The surface covered by this nanobody lay across several strands and neighbouring loops of its target, an MPN domain-containing protein from Sphingobium. All structures and binding outcomes described here were computed, not measured.

Target sequence: MPFQANCELGAVDLYDAQGLLIERITLIGDHHSLAIDLAHLVPRLLACPCRTVILHHSHPSGRAEPSEADIAATRAVAGLLRLFGMQLHDHVIVGAQARFSFRGEGLI

Starting nanobody: QVQLVESGGGLVQAGGSLRLSCAASGNIDSSILVGWYRQTPGSQRELVATILLIIGPFAGNTNYVDSVKGRFTISGDNAKNTVYLQMSSLKPEDTAVYYCNLSQSIFPDNTEYSYWGQGTQVTVSS

Computed backbone of the complex, before any changes:
Amino acid sequence: MPFQANCELGAVDLYDAQGLLIERITLIGDHHSLAIDLAHLVPRLLACPCRTVILHHSHPSGRAEPSEADIAATRAVAGLLRLFGMQLHDHVIVGAQARFSFRGEGLI
Amino acid sequence: QVQLVESGGGLVQAGGSLRLSCAASGNIDSSILVGWYRQTPGSQRELVATILLIIGPFAGNTNYVDSVKGRFTISGDNAKNTVYLQMSSLKPEDTAVYYCNLSQSIFPDNTEYSYWGQGTQVTVSS
């Protein structure tokens, strides 16, 4: 799915205990509500047989660097998932010509 | 089905460099984990490095075993469906057969959903 530069787009990739992709859920929202949208998704995540989550989102600027809000929200979601026996495997920010991996940069 | 072809191995002096290539063919339509493993006779295959390829451009998380951190770099070329292992500052203990693994599972220890290449020999002389 392509991310559009004029609004913040995201996706949640859900994986089972074997690490196989179950589903990709596409998210559309403004840049201030992405963390709230993720919190509303938690009950749905707990109701499915998924164990592992990868988050993706685009920045409206086209730059792949995370904001402070992105970092705080990502860590909060990772912590919440761990409490329920799930894992945030990575959060990937997609820019125009680059990608940023939270796990690759040691932020989670 | 997926097929993997490794290349780039050979004989090199300690301190030298090699670049291994793993070219993939076939239908790849999900996030995949590509790994390099190595094996010496009488031992089990050892994970060396992984890169998680997310559908679309390469940009996933990389991971390395401690003994190669800072010396080896895994990367990908989406236009060529190829993953590379750049090996620098090679040591005699890096001598092994290197194998490429492509997994539809994001977990490197789940071999049920993976494909292996034929292996390429790397020999580092002192």

Residues were numbered sequentially along each chain, without an antibody scheme. In the starting model, the binder's CDR3 lay along target residues Gln18 to Leu20, CDR2 met target His56, Val92 and Arg99, and CDR1 reached target Tyr15. Each mutant was built from and compared with the best design so far, called the parent. All substitutions were in the binder.

The first mutant changed Ile106 to Leu and Phe107 to Tyr in CDR3, and was computed to be negative for binding. In the parent, Ile106 rested against target Tyr15, Gly19, Thr52 and His89 and shared a backbone hydrogen bond with Gly19, while Phe107 covered target Gln18 and Gly19. The mutant could not be placed reliably, so the cause remained unclear.

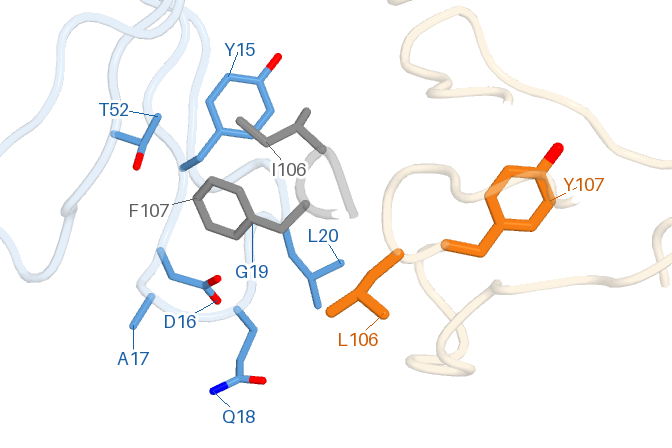
Ile106 to Leu and Phe107 to Tyr, overlaid on the parent's pose near target Tyr15, Gln18, Gly19 and Thr52, with old side chains gray, new ones orange and target residues blue. Dashes in these pictures mark polar contacts in a single prediction; the text goes by what most predictions agree on, which may be fewer bonds.

With Phe58 to Leu in CDR2, the binder likely ranked alongside the parent in predicted binding. The ring had only grazed target Arg99, so perhaps there was little to lose, although the mutant's pose was uncertain.

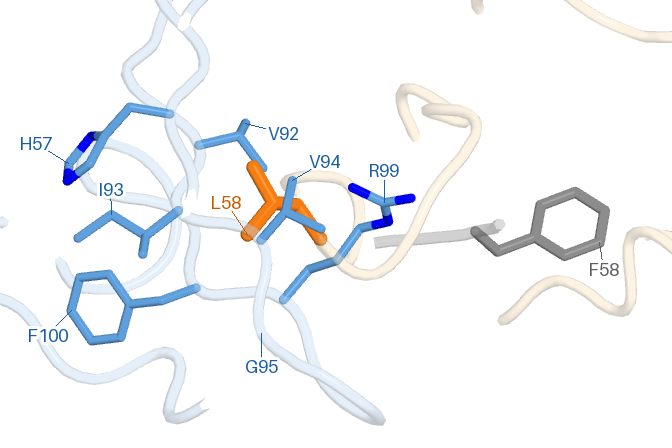
Phe58 to Leu, overlaid on the parent's pose near target Val92, Val94 and Arg99.

With Pro57 to Gly in CDR2 and Gln104 to Arg in CDR3, the binder was predicted to hold the target more avidly. Gly57 brushed target Arg99, where proline had made no lasting contact, and Arg104 skimmed target Gly19 and Leu20 as glutamine had. Binder Ser31 also settled against target Tyr15. Glycine may have loosened CDR2 usefully, but neither substitution was tested alone. This mutant became the parent.

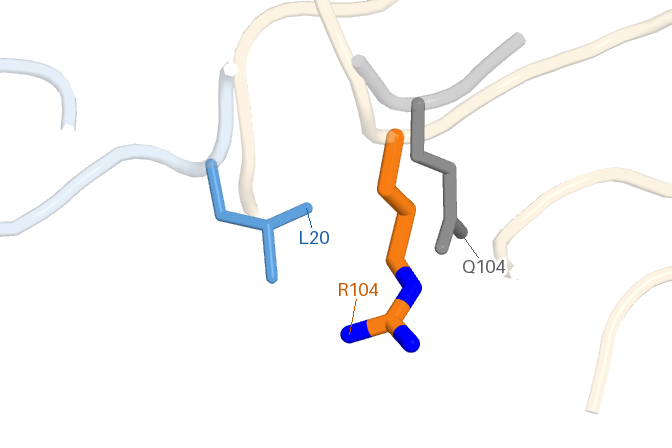
Gln104 to Arg beside target Leu20.

Ser30 to Thr in CDR1 with Asn110 to Asp in CDR3 was computed to be strongly negative for binding. Ser30 had hardly reached target Leu21, whereas Asn110 hydrogen-bonded to both the backbone and side chain of target Gln18. Aspartate lacks asparagine's donor group, a plausible cost, but the mutant had no dependable pose to support that reading.

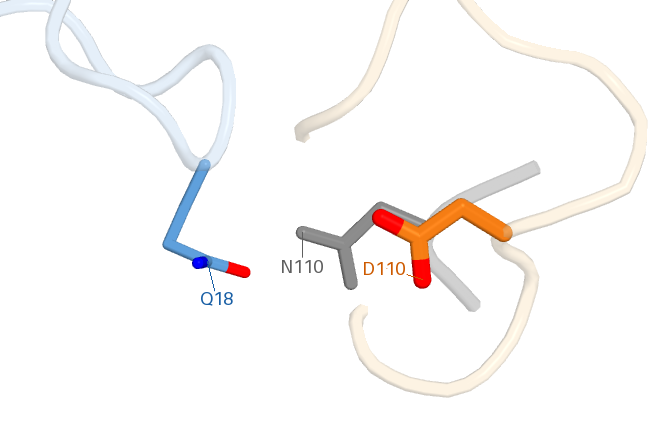
Asn110 to Asp, overlaid on the parent's pose beside target Gln18.

With Ala59 to Lys in CDR2 and Ile106 to Phe, the binder likely ranked far below the parent in predicted binding. Ala59 had sat against target Arg99, and Ile106 among target Tyr15, Gly19 and His89. No reliable pose emerged. Lysine may have been repelled by the arginine, or the rigid ring may have crowded the isoleucine's site.

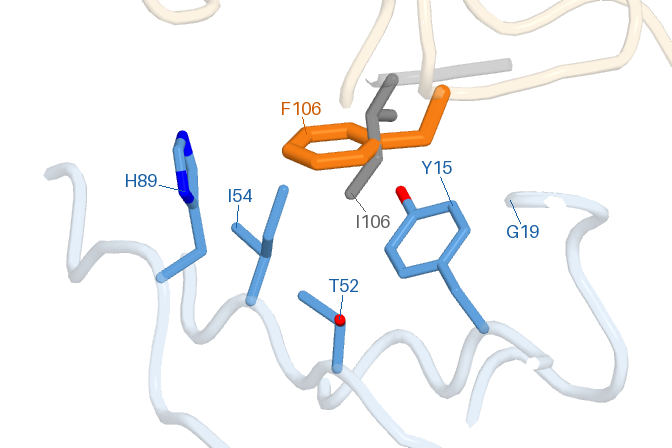
Ile106 to Phe among target Tyr15, Gly19, Thr52, Ile54 and His89.

With Arg104 to Asn and Phe107 to Arg, the binder was expected to bind much less avidly. Arg104 had been peripheral, but Phe107 lay over target Gln18, Gly19 and Thr52. Glycine leaves backbone exposed for a flat ring to cover, and a flexible, charged chain may have done this poorly. That remained an inference from a double mutant with an unresolved pose.

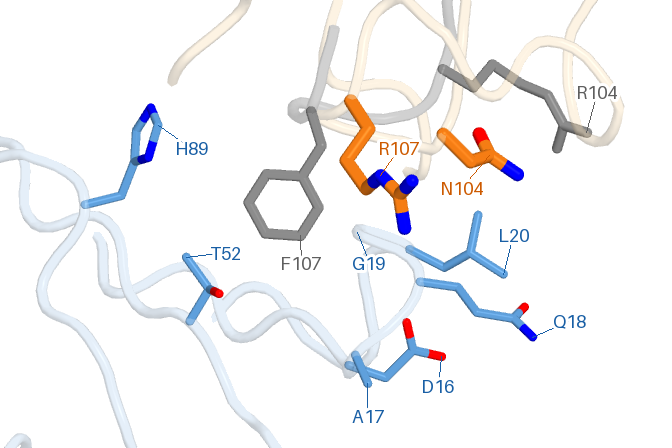
Arg104 to Asn and Phe107 to Arg near target Gln18, Gly19, Leu20 and Thr52.

Ser105 to Thr with Tyr113 to Trp, both in CDR3, was computed to be strongly negative for binding. Ser105 had hydrogen-bonded to the backbone of target Gln18 while fitting against Gly19, and Tyr113 had leaned on target Leu20. Both replacements added bulk, which this close fit may not have allowed, though the mutant could not be positioned with confidence.

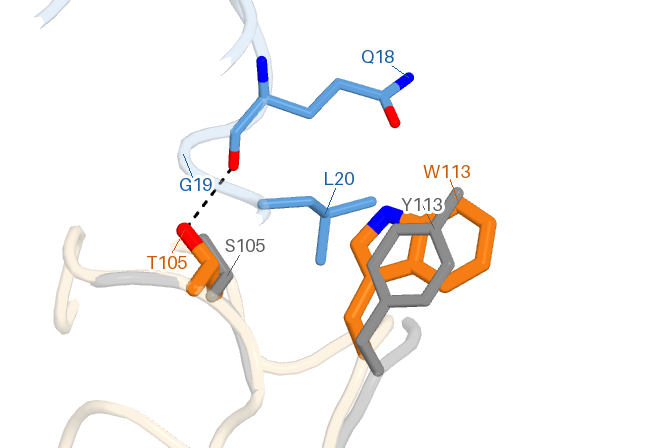
Ser105 to Thr and Tyr113 to Trp along target Gln18, Gly19 and Leu20.

With Phe107 to Tyr alone, the binder likely ranked level with the parent in predicted binding. The ring still covered target Gln18 and Gly19, its contact with target Thr52 became a hydrogen bond, and binder Ser30 moved against target Leu21. The new bond may only have repaid the cost of taking a hydroxyl out of water. The parent kept Phe107.

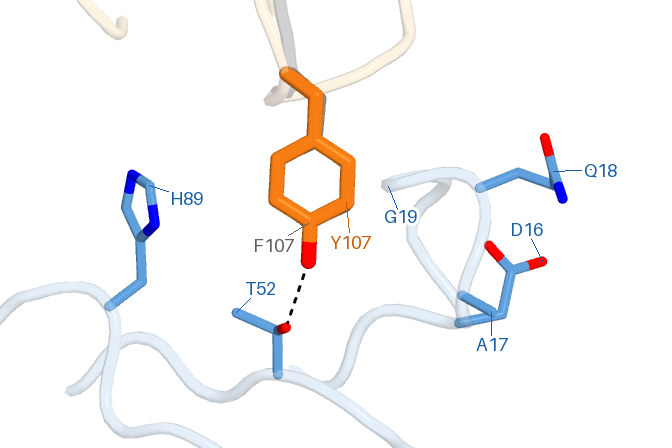
Phe107 to Tyr near target Gln18, Gly19 and Thr52.

With Phe107 to Tyr and Tyr113 to Leu, the binder was predicted to bind less avidly. Tyr107 stayed over target Gln18 and Gly19 but no longer engaged Thr52, and Leu113 still met target Leu20. Since Tyr107 alone had been neutral, suspicion fell on Leu113, perhaps a poorer cover than the broad ring.

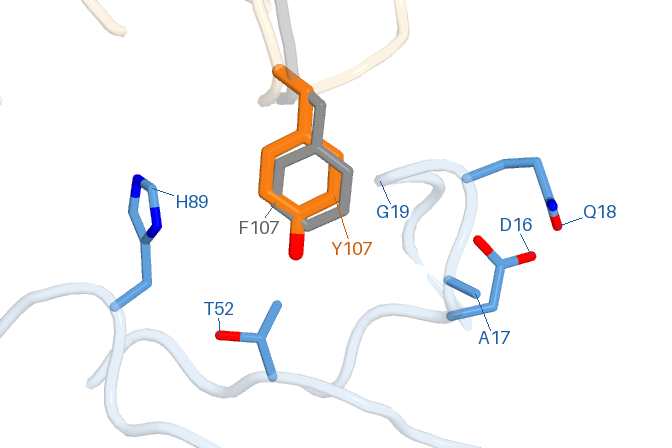
Phe107 to Tyr, from the mutant also carrying Leu113, near target Gln18, Gly19 and Thr52.

Ile32 to Pro in CDR1 with Asp109 to Glu in CDR3 was computed to be positive for binding. Neither position touched the target consistently, before or after. Binder Ile106 gained contact with target Ile54, while binder Ser31 lost its hydrogen bond and packing with target Tyr15. The contacts offered no clear explanation, though a change in loop shape was possible. Both substitutions were carried forward.

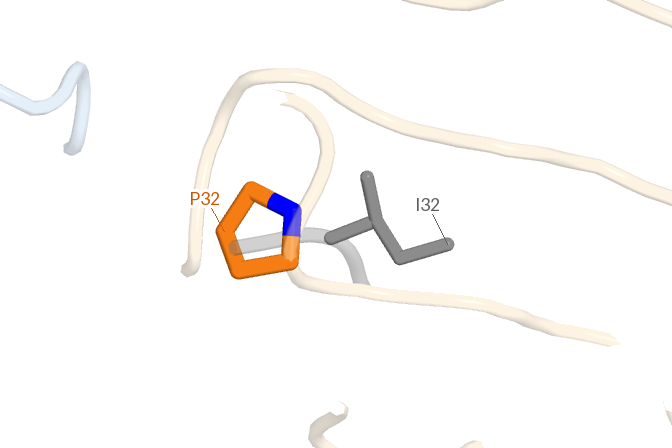
Ile32 to Pro, with no target residue near enough to be drawn.

With Phe58 to Ile and Ile106 to Arg, the binder likely ranked below the parent in predicted binding. Position 58 lost the contact it now had with target Val94. Arg106 kept target Tyr15 and the Gly19 backbone bond but left target Ile54 and His89, suggesting that a charge suited this partly hydrophobic site poorly. The pose shifted: binder Pro32 reached target Tyr15 and Leu21, and binder Leu53 bonded to target Arg24, but binder Ser105 and Asn110 lost their bonds to the target's Gln18 backbone.

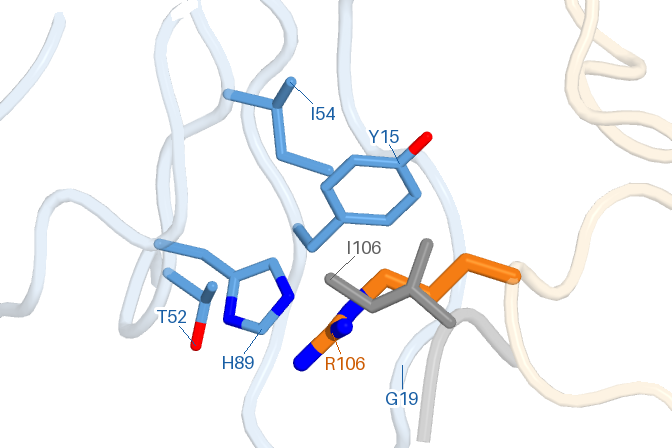
Ile106 to Arg among target Tyr15, Gly19, Ile54 and His89.

With Leu53 to Pro in CDR2, the binder was expected to bind less avidly. Leucine had made no persistent contact, and proline only skimmed target Arg24 and His56. Nearby, binder Ile55 traded target Arg24 for Ala11, so proline's constrained backbone may have reshaped the loop unfavorably.

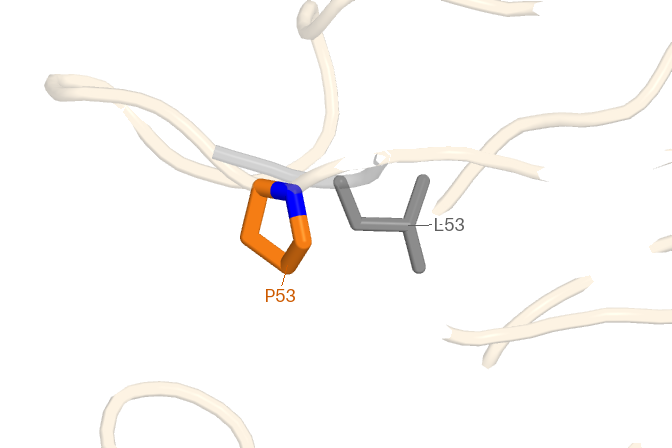
Leu53 to Pro, with no target residue within drawing range.

Ala59 to Tyr with Ile106 to Leu was computed to be flat for binding. Tyr59 grazed target Arg99, much as alanine had grazed Val92 and Arg99. Leu106 retained target Tyr15, Ile54 and His89 and the Gly19 backbone bond, though it no longer nestled against Gly19, and binder Pro32 reached Tyr15. A similar aliphatic side chain thus seemed tolerable in this setting. The parent was unchanged.

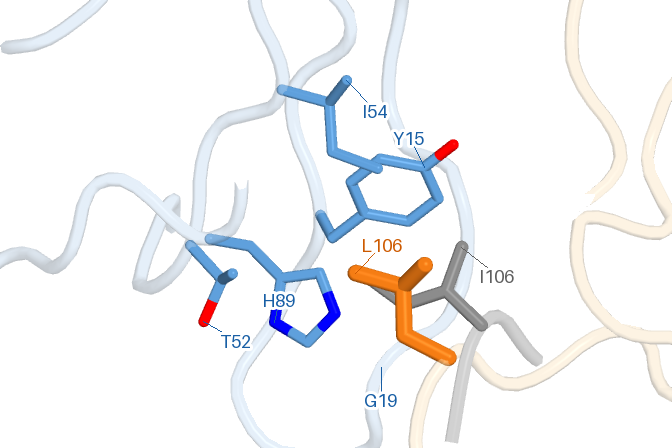
Ile106 to Leu among target Tyr15, Gly19, Ile54 and His89.

With Ile55 to Arg in CDR2, the binder likely ranked above the parent in predicted binding. Isoleucine had rested on target Arg24. Arginine instead lay along target His56, His57 and Val94, hydrogen-bonding to the backbones of target Leu9 and His56 and to the His56 side chain, while its own backbone bonded to target Arg99. Its long reach and multiple donors apparently suited this polar site. Binder Leu52 also gained target Asp90, and binder Ile54 gained target Ile54 and a backbone bond to Arg99, although binder Tyr113 lost contact with target Gln18. This mutant became the parent.

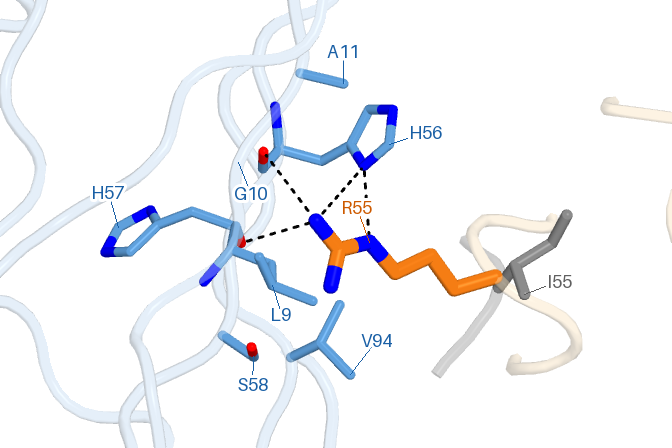
Ile55 to Arg near target Leu9, His56, His57 and Val94, with the earlier binder overlaid on the new pose.

With Arg55 to Ile and Gly57 to Pro, both restoring starting residues, the binder was predicted to bind far less avidly. Ile55 touched target Arg24, His56 and Val94, and both new residues had backbone bonds to target Arg99, but the hydrogen bonds to target Leu9 and His56 vanished. Binder Leu52 and Ala59 lost contacts too. Losing arginine probably explained part of the drop, and proline may have added to it.

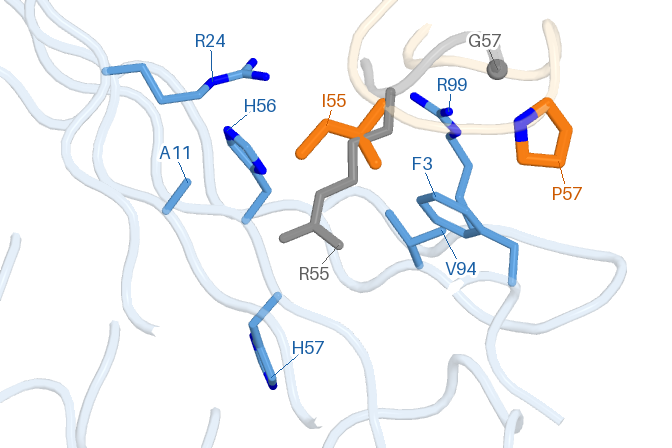
Arg55 to Ile and Gly57 to Pro near target Arg24, His56, Val94 and Arg99.

Arg55 to Lys with Gly57 to Gln was computed to be negative for binding. Lys55 lay against target Arg24 and His56 without any of arginine's hydrogen bonds, while Gln57 brushed target Arg99 as glycine had. Binder Leu52 lost target Asp90, and binder Ile54 lost target Ile54 and its bond to Arg99. Positive charge alone seemed insufficient, though glutamine's share was not isolated.

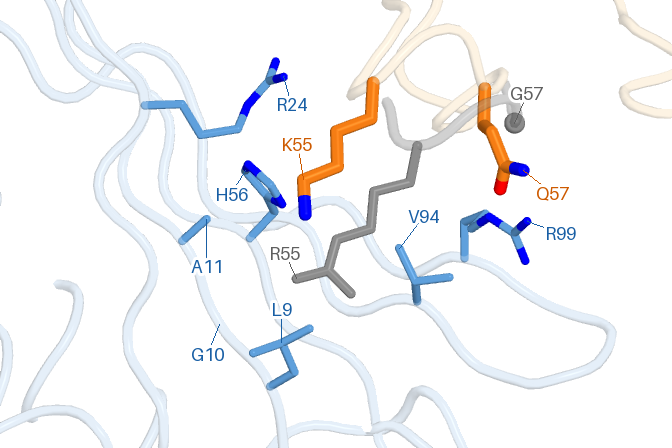
Arg55 to Lys and Gly57 to Gln near target Leu9, Arg24, His56 and Arg99.

The best design overall was the Ile55 to Arg mutant, which also carried Pro32, Gly57, Arg104 and Glu109. Its predicted binding ranked far above that of the start, and its interface was modelled with moderate confidence.

Final nanobody: QVQLVESGGGLVQAGGSLRLSCAASGNIDSSPLVGWYRQTPGSQRELVATILLIRGGFAGNTNYVDSVKGRFTISGDNAKNTVYLQMSSLKPEDTAVYYCNLSRSIFPENTEYSYWGQGTQVTVSS

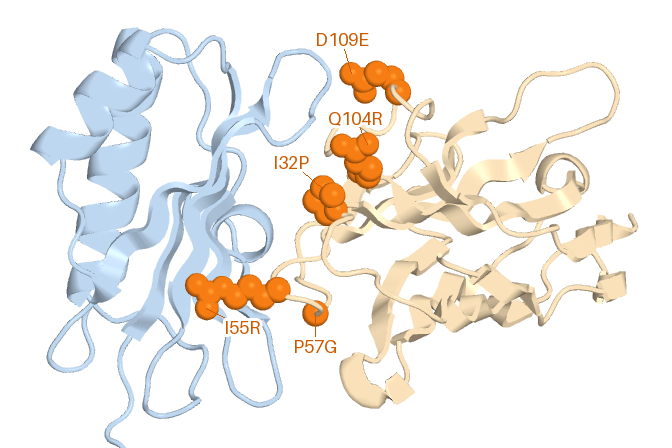
The final complex, with the target pale blue, the binder pale orange and side chains that differ from the start as orange spheres.

The predictions favored a binder that held this target in two places. In CDR2, they favored arginine at 55, hydrogen-bonding to target Leu9 and His56, the only gain traced to a single substitution. Around it, hydrophobic binder residues Leu52, Ile54 and Ala59 covered target Ile54, His56, Asp90, Val92 and Arg99, and framework Asn61 bonded to target Asp90. In CDR3, they favored small Ser105 and neutral Asn110 bonding to the target's Gln18 backbone, an aliphatic residue at 106 beside target Tyr15 and Gly19, phenylalanine or tyrosine at 107 over target Gln18 and Gly19, and tyrosine at 113 against target Leu20.

The predictions disfavored proline at binder position 53 and replacement of Arg55. On the weaker evidence of paired substitutions, they also argued against positive charge at 59, 106 or 107, aspartate at 110, extra bulk at 105 or 106, and tryptophan or leucine at 113.